The binder covers a patch of β-sheet on the target, greasy in the middle and charged or polar around the edge. The target is the Retrovirus-related Pol polyprotein from transposon TNT 1-94 of Cajanus cajan (pigeon pea), or possibly one domain of it. The binder is a 69-residue minibinder.

Target sequence: MKAHLKPLLLTLMIKGHKVNKVLVNGGVVINILPRTMLKRFGKILVDLKPHNILISDYAGKSSQPEGMILLDVEKGTVKRTTMFIVTPSKANFNVLLGREWIHGVGAVSSNVHQKIFFCNDDEGLEVLDADQKEYEVGMYFADQ
Starting binder sequence: PESLREQGLRVARRALRPAEEAGDEDAIVVAYFLQYLAEQLDLEEDEEKRRLKKRFIRAMKRWLEERMQ

Computed backbone of the complex, before any changes:
Amino acid sequence: MKAHLKPLLLTLMIKGHKVNKVLVNGGVVINILPRTMLKRFGKILVDLKPHNILISDYAGKSSQPEGMILLDVEKGTVKRTTMFIVTPSKANFNVLLGREWIHGVGAVSSNVHQKIFFCNDDEGLEVLDADQKEYEVGMYFADQ
Amino acid sequence: PESLREQGLRVARRALRPAEEAGDEDAIVVAYFLQYLAEQLDLEEDEEKRRLKKRFIRAMKRWLEERMQ
């Protein structure tokens, strides 16, 4: 199904910093951190661990990621150390949380209703609103 | 005894009109999702996915019961 829905955007805490424009996208398996965000967390490229998975942008171009990093992600009552693939991409989002994070924290999200739900082990439900700012989001690699 | 599916449907259906009358958008959305998950529960063949649906059905049912009480 082609998504003409509003993107699901959150503001949450990563490594103790408040980060907005966090895109939740269940169509993507991995979590993505644009390289420009590393400095926000006091990190540089040498801090990354190697990995070999190629990724594609929204225009279908592939790029080699610069590595991976673990960062603590918190929203509401949920906290999870989360693996991010760091990319040289130009993006109008700060962070992408894919199925790895969504399933890892036990969440369900709805672009239509602009909400995210967390279910914890004692069957408690947390109901949170997405940020209501509307804009188109994407990720693109520059030609080299 | 009432199945989890029947419990979920009953709670969702009873909550919707009061939530709409109160303008409680969170309760409206939770009621619709609870109804959807309950209707899909018996159709889910993957055991892990069915278990997750059951967890959400129980959580949403309790949340609605507490909020509407």
């Amino acid at each position: 199904m082609k998504a003409h829905l509003k993107p699901l955007l959150l503001t949450l805490m990563i490594k103790g910093h408040k980060v907005n424009k966090v895109l939740v996208n269940g169509g993507v398996v991995i979590n993505i951190l644009p390289r420009t965000m590393l400095k926000r967390f006091g990190k540089i490229l040498v801090d990354l661990k190697p990995h070999n998975i190629l990724i594609s942008d929204y225009a279908g171009k592939s790029s080699q990621p610069e590595g991976m990093i673990l960062l603590d992600v918190e929203k509401g009552t949920v906290k999870r150390t989360t693996m991010f693939i760091v990319t040289p991409s130009k993006a109008n989002f700060n962070v992408l949380l894919g199925r790895e994070w969504i399933h890892g924290v036990g969440a369900v999200s709805s672009n239509v209703h602009q909400k995210i739900f967390f279910c914890n082990d004692d069957e408690g439900l947390e109901v949170l609103d997405a940020d209501q700012k509307e804009y188109e989001v994407g990720m693109y690699f520059a030609d080299q | 005894p009432e199945s989890l599916r029947e419990q979920g449907l009953r709670v969702a259906r009873r909550a919707l009109r009061p939530a709409e009358e109160a303008g409680d958008e969170d309760a409206i959305v939770v009621a619709y999702f609870l109804q959807y998950l309950a209707e899909q529960l018996d159709l889910e063949e993957d055991e892990e996915k069915r278990r997750l649906k059951k967890r959400f059905i129980r959580a949403m049912k309790r949340w609605l019961e507490e909020r509407m009480q």

On the target, the middle of the patch is built from strand residues A107, V108, F117, F118, C119, L125 and V127. Around them lie S109, S110, K115, N120, E123 and D129, also on strands, with G106, H113, D121 and D122 in loops and H103 on a helix. A partner therefore has to offer nonpolar side chains to the middle and suitable polar or charged ones to the rim. Each design below altered one or two binder residues in the template, meaning the best design so far, and was compared with it. Whether a swap helped, hurt or made no difference to binding was judged by computation, as were all the structures; nothing was measured. The starting design had no reliably modelled position on the target, so its own contacts could not be read.

The F33M variant was predicted to bind the target more strongly than the starting template did. Position 33 is in the binder's second helix. What F33 touched was unknown, but M33 was modelled against F117, an aromatic residue in the middle of the target's patch. Both side chains are large and nonpolar; perhaps methionine's flexible chain fitted beside F117 more easily than a rigid ring. M33 was kept in the template.

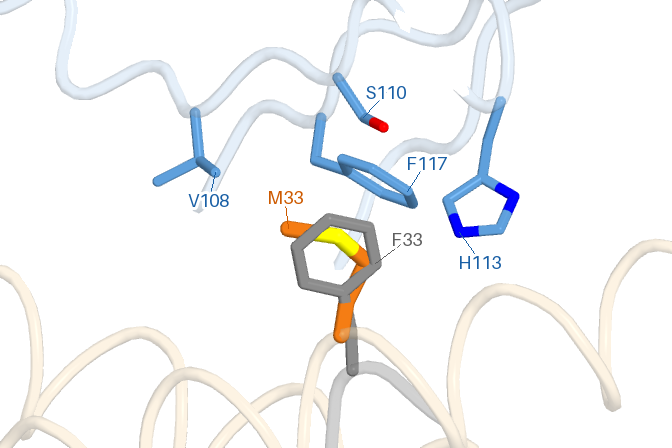
Close-up of F33M, with the old side chain in gray, the new one in orange and target residues V108, S110, H113 and F117 in blue. In every panel, a dashed line is a polar contact in that particular model; some don't hold up in repeat predictions, and the text doesn't count them.

V29N: predicted to be a far worse binder. V29, also in the second helix, had rested against the target's H113 and K115. With N29 the model no longer settled on a dependable placement, so no new contacts could be read. Asparagine is close to valine in size but polar, and the likely cost was the loss of a nonpolar surface at this spot. The swap was dropped and V29 stayed.

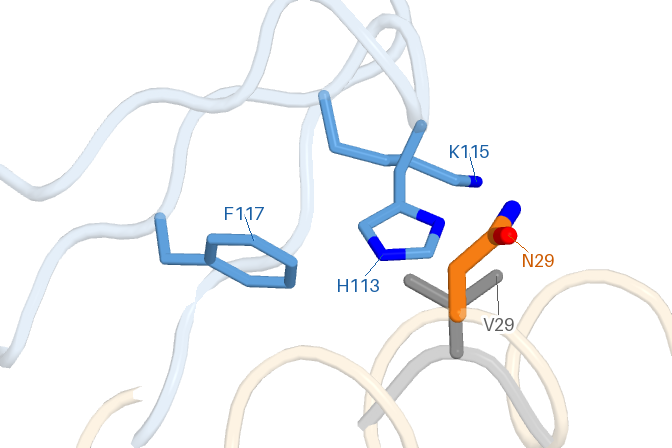
Close-up of V29N, with target residues H113, K115 and F117.

Judged against the template, the Y32E variant's hold on the target was predicted to be firmer. Y32, in the second helix, had made only slight contact with the target's H113. E32 formed a hydrogen bond to that histidine. Elsewhere two binder contacts disappeared: R62's hydrogen bond to the backbone of D122, and W63's packing against V127. The gain presumably came from giving H113 a polar partner, and it seems to have outweighed those losses. E32 joined the template.

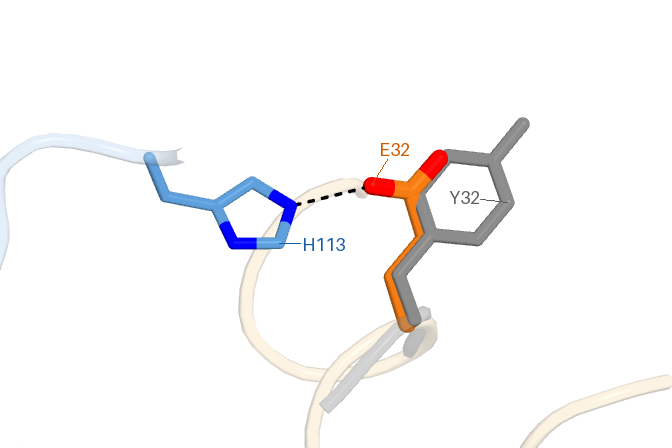
Close-up of Y32E, with target residue H113.

Under R62I, the interface with the target was expected to become neither stronger nor weaker. R62 sits in the binder's third helix, where it had lain against the target's E123 and formed a salt bridge with it. I62 has no charge and only grazed E123. Losing an opposite-charge pair might have been expected to hurt, but the prediction barely moved, which suggests that this salt bridge contributed little. The template kept R62.

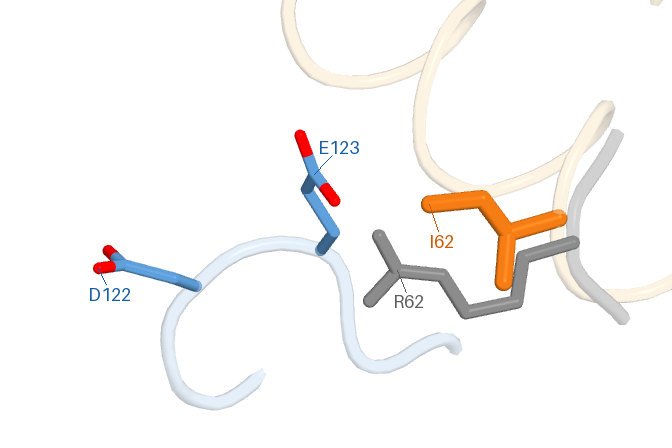
Close-up of R62I, with target residues D122 and E123.

Engineered together into the template, M33S and M60I were predicted to loosen binding to the target severely. M33 had packed against S110, H113 and F117, while M60, in the third helix, had packed against F117 and L125. Neither S33 nor I60 could be placed with confidence. Serine is small and polar, so it probably left F117 poorly covered; isoleucine is still nonpolar but is branched and shaped differently from methionine. The two swaps were made together, so the damage cannot be divided between them. Both methionines stayed.

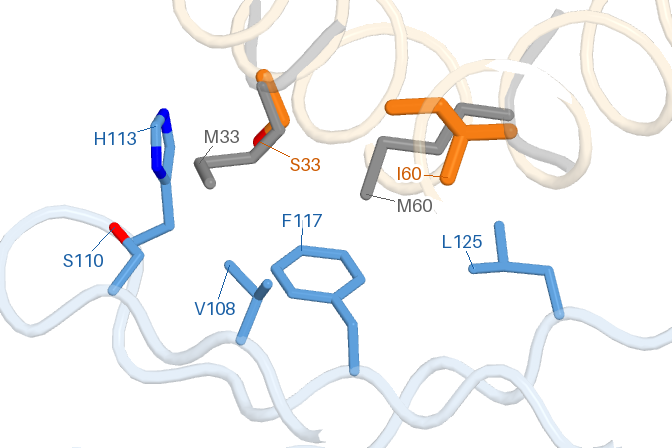
Close-up of M33S and M60I, the variant laid onto the earlier design's pose, with target residues V108, S110, H113, F117 and L125.

The pair V29I and V30A rendered the binder far less potent at binding the target, according to the prediction. Both positions are in the second helix. V29 had touched H113, K115 and F117 on the target, and V30 had packed against L125. After the swaps no trustworthy placement remained. One residue had grown and its neighbor had shrunk, so the fit may have suffered from crowding at 29, from lost cover over L125, or from both. Neither swap was adopted.

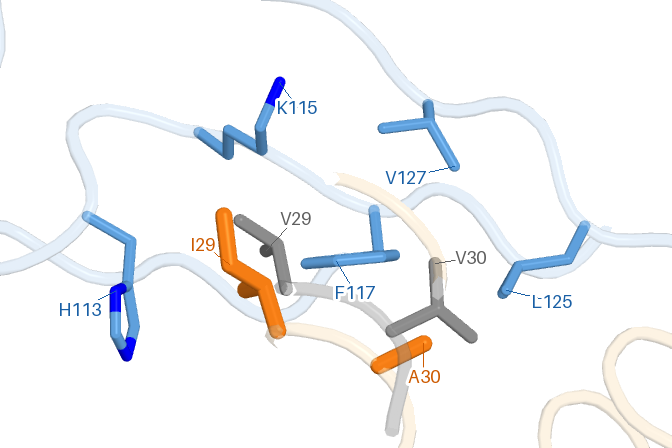
Close-up of V29I and V30A, with target residues H113, K115, F117, L125 and V127.

It was the D26Q variant whose binding was assessed next, and it was predicted to be stronger than the template's. D26, in the second helix, had formed a salt bridge with the target's K115. Q26 gave that up and packed against V127 instead, while A59 in the third helix lost its contact with L125. On a simple tally of contacts, the improvement is not obvious. One possible reason is that glutamine, longer and uncharged, suits a nonpolar neighbor such as V127 better than aspartate does. Q26 entered the template.

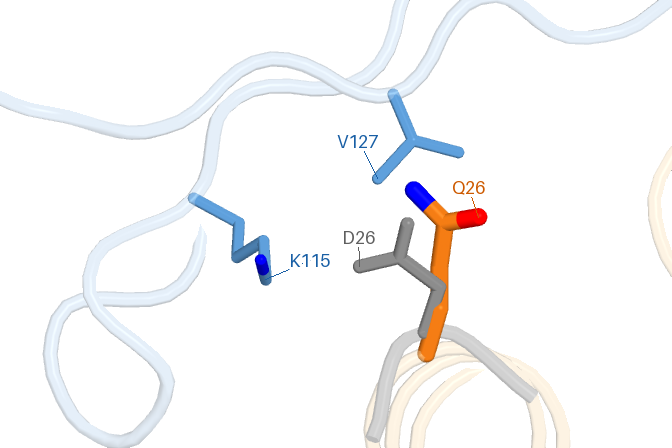
Close-up of D26Q, with target residues K115 and V127.

L52R: a worse binder, by prediction, though not drastically so. L52 is in the third helix and had packed against the target's G106. R52 still touched G106 and reached H103 as well. Elsewhere the binder even gained contacts, a salt bridge from R58 to E123 and packing of A59 against L125. The contacts alone therefore don't account for the setback; the cost may lie in replacing a nonpolar side chain with a charged one. L52 was retained.

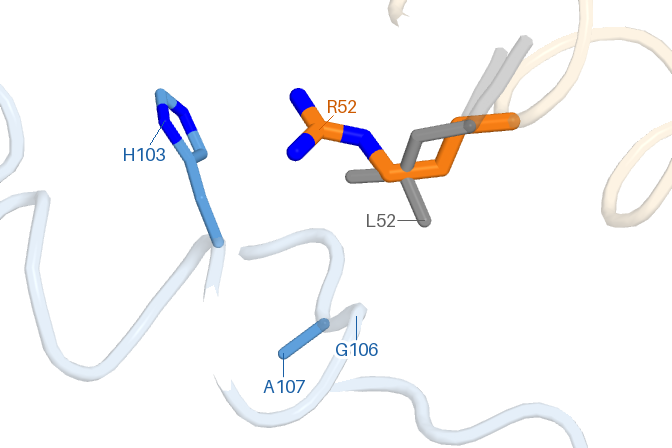
Close-up of L52R, with target residues H103, G106 and A107.

Judged against the template, the R62Y variant's hold on the target was predicted to be neither firmer nor looser. In this template the side chain of R62, in the third helix, made a hydrogen bond to the backbone of the target's D122. Y62 had no lasting contact with the target at all. A bond that can vanish without changing the prediction was probably not doing much work, perhaps because it sat at the polar rim. R62 remained in place.

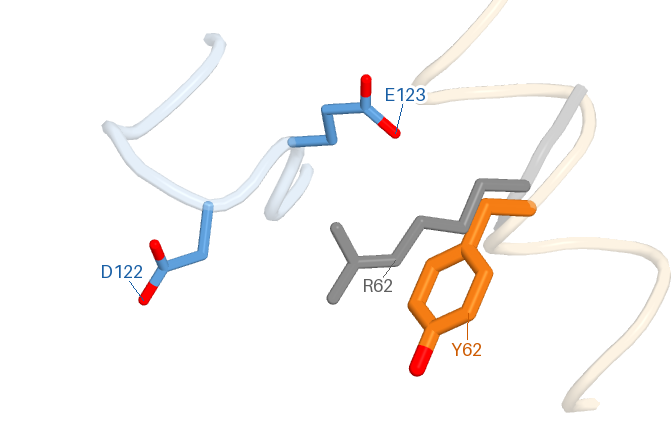
Close-up of R62Y, with target residues D122 and E123.

Under A59H, the interface with the target was expected to hold at about the same strength. A59, in the third helix, had made only faint contact with C119 and L125. The larger H59 packed against C119 and G124. More contact brought no predicted benefit; whatever the bigger side chain gained may have been offset by the cost of fitting it in. The template kept alanine.

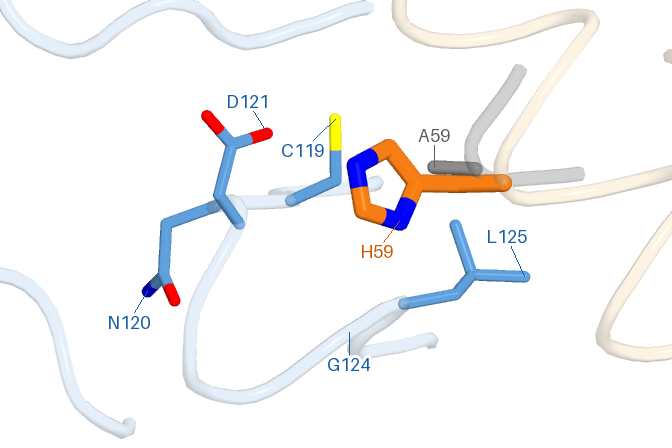
Close-up of A59H, with target residues C119, N120, D121, G124 and L125.

Engineered into the template, the E48Y mutation was predicted to preserve binding to the target. E48, toward the start of the third helix, had no steady contact with the target. Y48 packed against H103 and made a hydrogen bond to its backbone. Two aromatic rings side by side look attractive on paper, yet the prediction did not improve, so this contact at the edge of the patch was probably worth little. E48 was left as it was.

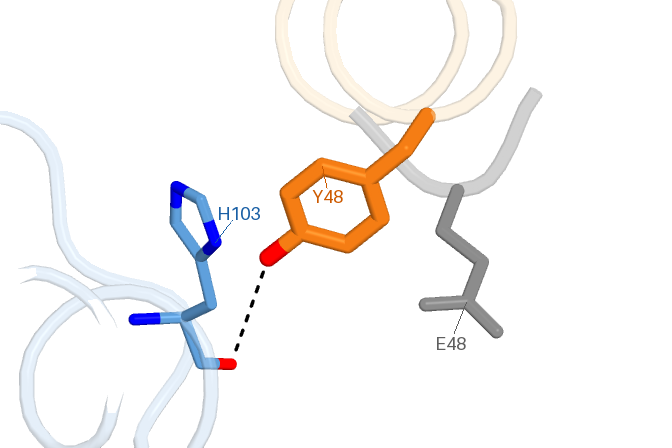
Close-up of E48Y, with target residue H103.

M60W rendered the binder far less potent at binding the target, in the model's estimate. M60, in the third helix, had packed against F117 and L125, in the middle of the target's patch. With W60 no dependable placement was found. Tryptophan is nonpolar enough for the spot but much bulkier and more rigid than methionine, so the likeliest problem was room. M60 stayed.

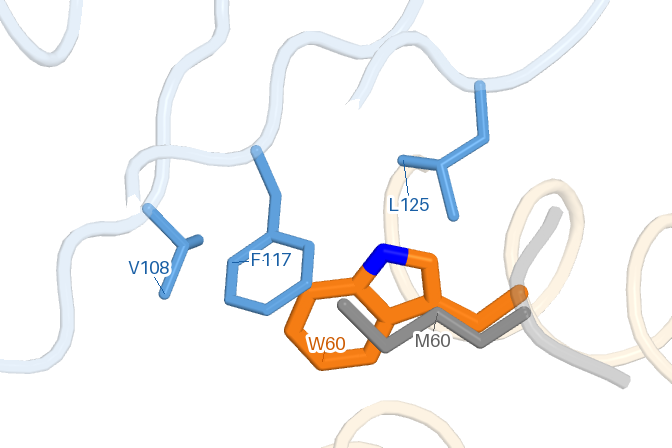
Close-up of M60W, with target residues V108, F117 and L125.

The variant carrying V29E and M60F was assessed for binding to the target, and that binding was predicted to be far weaker than the template's. V29 had touched H113, K115 and F117; M60 had touched F117 and L125. Neither replacement could be placed with confidence. Glutamate might have been expected to pair with K115, but it also put a charge where a nonpolar side chain had been, while phenylalanine put a stiff ring in place of a flexible chain. Either could have done the harm. The template was unchanged.

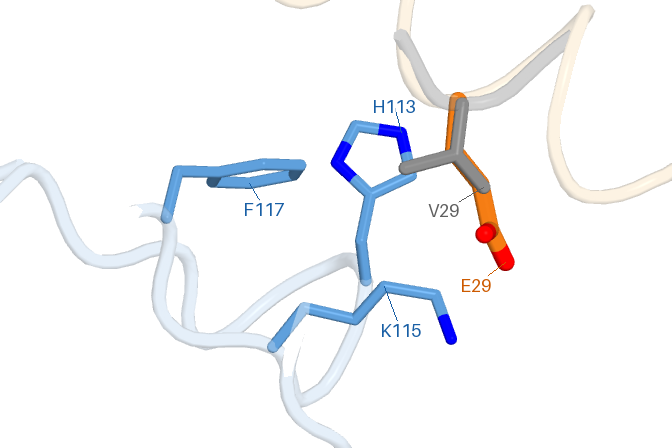
Close-up of V29E, with target residues H113, K115 and F117.

R62I: no real change in predicted binding. This swap had been tried earlier, on a template that still had D26; here it was made alongside Q26. The hydrogen bond from R62 to the backbone of D122 was lost, and I62 only brushed E123. The same neutral result in a second setting supports the inference that arginine's polar contacts at this position added little. R62 was kept.

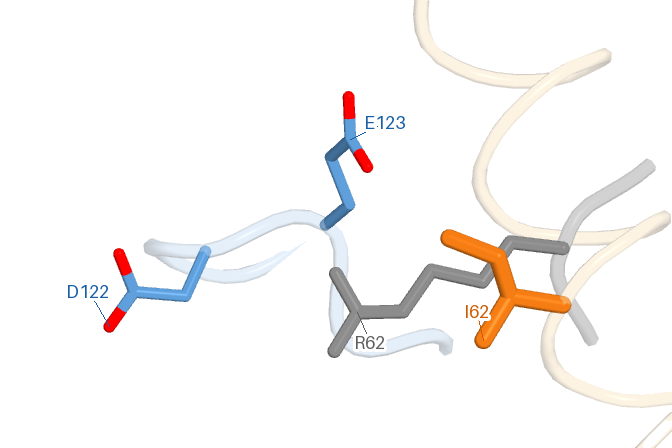
Close-up of R62I, with target residues D122 and E123.

Judged against the template, the variant with E48W and F56W was predicted to have a much looser hold on the target. Both positions are in the third helix. W48, like E48, had no steady contact. F56 had packed against G106, A107, V108, F117, F118, C119 and L125; W56 kept all of these except G106. New contacts also appeared, from Q26 to the backbone of V127, from R55 to D121 and from W63 to V127. Against that, E32 lost its hydrogen bond to H113, and M33 lost its packing against S110 and H113. The contacts don't fully explain so large a drop, though the bulkier ring at 56 may have shifted the helices. Both swaps were dropped.

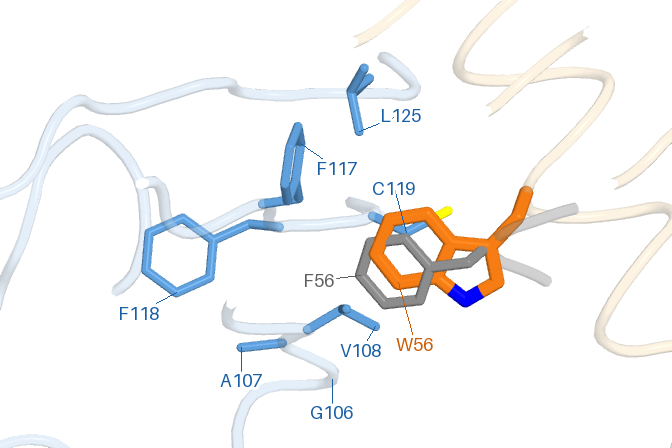
Close-up of F56W, with target residues G106, A107, V108, F117, F118, C119 and L125.

Under V29A and K49D, the interface with the target was expected to become stronger. V29 had packed against H113, K115 and F117; the smaller A29 kept the first two. K49, in the third helix, had barely met H103, and D49 did no more. Elsewhere E32 now packed against H113 as well as bonding to it, and A59 packed against L125. A smaller residue at 29 may have let the helix settle closer, but the swaps were made together and the credit can't be assigned to either. Both went into the template.

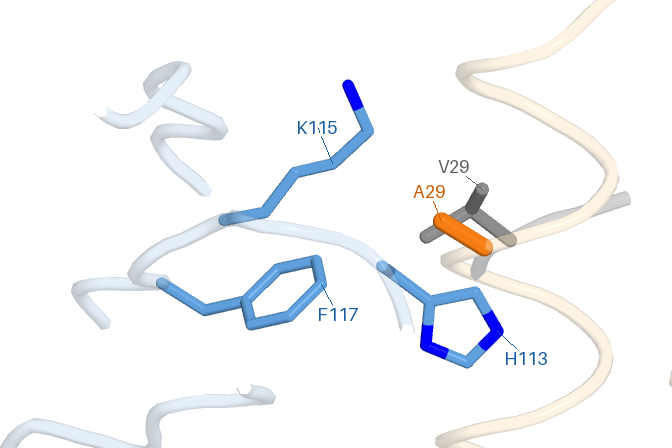
Close-up of V29A, with target residues H113, K115 and F117.

Engineered together into the template, A29Y and F56K were predicted to loosen binding to the target drastically. A29 had rested against H113 and K115, and F56 had covered the middle of the patch from G106 to L125. No reliable placement survived the swaps. Tyrosine is far larger than alanine, and lysine brings a positive charge to a nonpolar surface; either is a plausible cause, and the pair cannot be separated. A29 and F56 stayed.

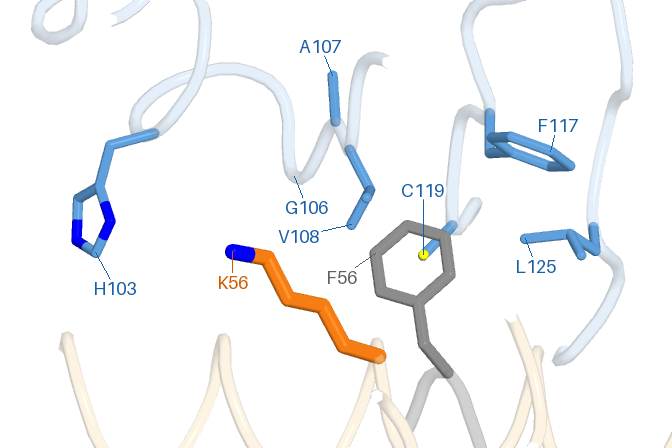
Close-up of F56K, with target residues H103, G106, A107, V108, F117, C119 and L125.

E32Q rendered the binder neither more nor less potent at binding the target, as far as the prediction could tell. E32, in the second helix, had both bonded to and packed against H113. Q32 kept the hydrogen bond but not the packing. Glutamine is nearly the same size as glutamate without the charge, so the hydrogen bond probably mattered more here than the negative charge did. The template kept E32.

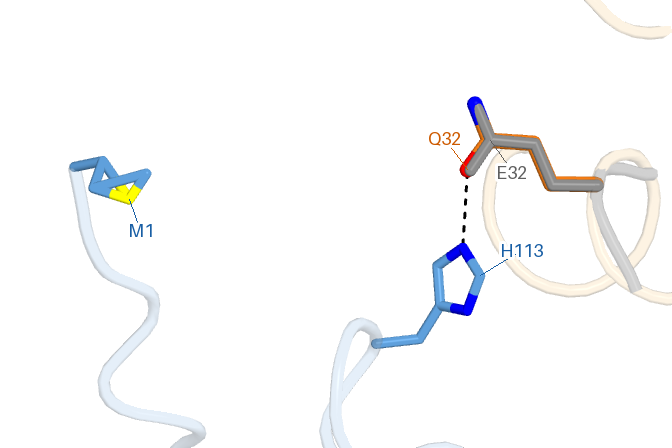
Close-up of E32Q, with target residues M1 and H113.

The best design overall was therefore the template carrying D26Q, V29A, Y32E, F33M and K49D. It was predicted to bind far better than the starting design, and its position on the target was modelled with confidence.

Final binder sequence: PESLREQGLRVARRALRPAEEAGDEQAIAVAEMLQYLAEQLDLEEDEEDRRLKKRFIRAMKRWLEERMQ

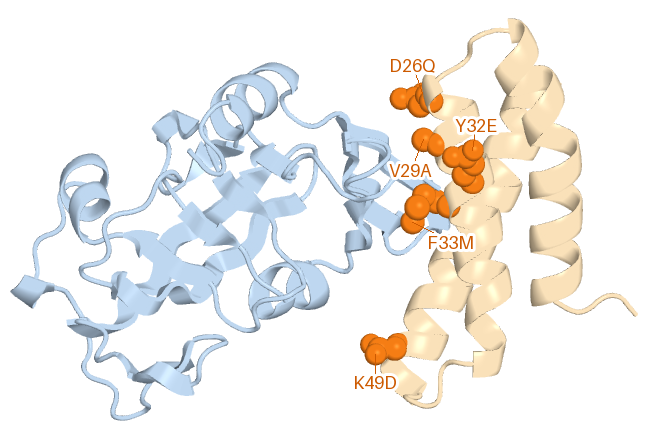
The whole final complex, with the target in pale blue, the binder in pale orange and the side chains that differ from the start as orange spheres.

What this target wants, as far as the predictions go, is a nonpolar core on the binder with polar contacts chosen for the rim. F56 is the broadest contact, lying over A107, V108, F117, F118, C119 and L125. The predictions favor keeping phenylalanine there: tryptophan and lysine each appeared in designs that fell sharply, though always with a second swap. M33 and M60 flank F117. Methionine beat phenylalanine at 33. At 60, tryptophan alone was enough to ruin the prediction, and isoleucine and phenylalanine appeared only in failed pairs. V30 covers L125 and L52 sits on G106; a nonpolar side chain looks best at both, with firmer evidence at 52, where arginine was tested alone.

Position 29, beside H113 and K115, seems to want something small and nonpolar. Asparagine failed there by itself, and isoleucine, glutamate and tyrosine failed in company, while alanine came in with a favorable pair.

At the rim, position 32 should offer H113 a hydrogen bond, which glutamate and glutamine both did. Position 26 did better with glutamine against V127 than with aspartate paired to K115, a lysine that E25 still reaches in the final model. R55 bonds to the backbone of C119 and N120, and R58 pairs with E123; neither was varied, so their worth is untested. Positions 48, 59 and 62 tolerated the single swaps tried there, and extra contacts at 48 and 59 earned nothing. The predictions warn most clearly against polar or oversized side chains facing the middle of the patch, and against counting contacts as if each one were worth the same.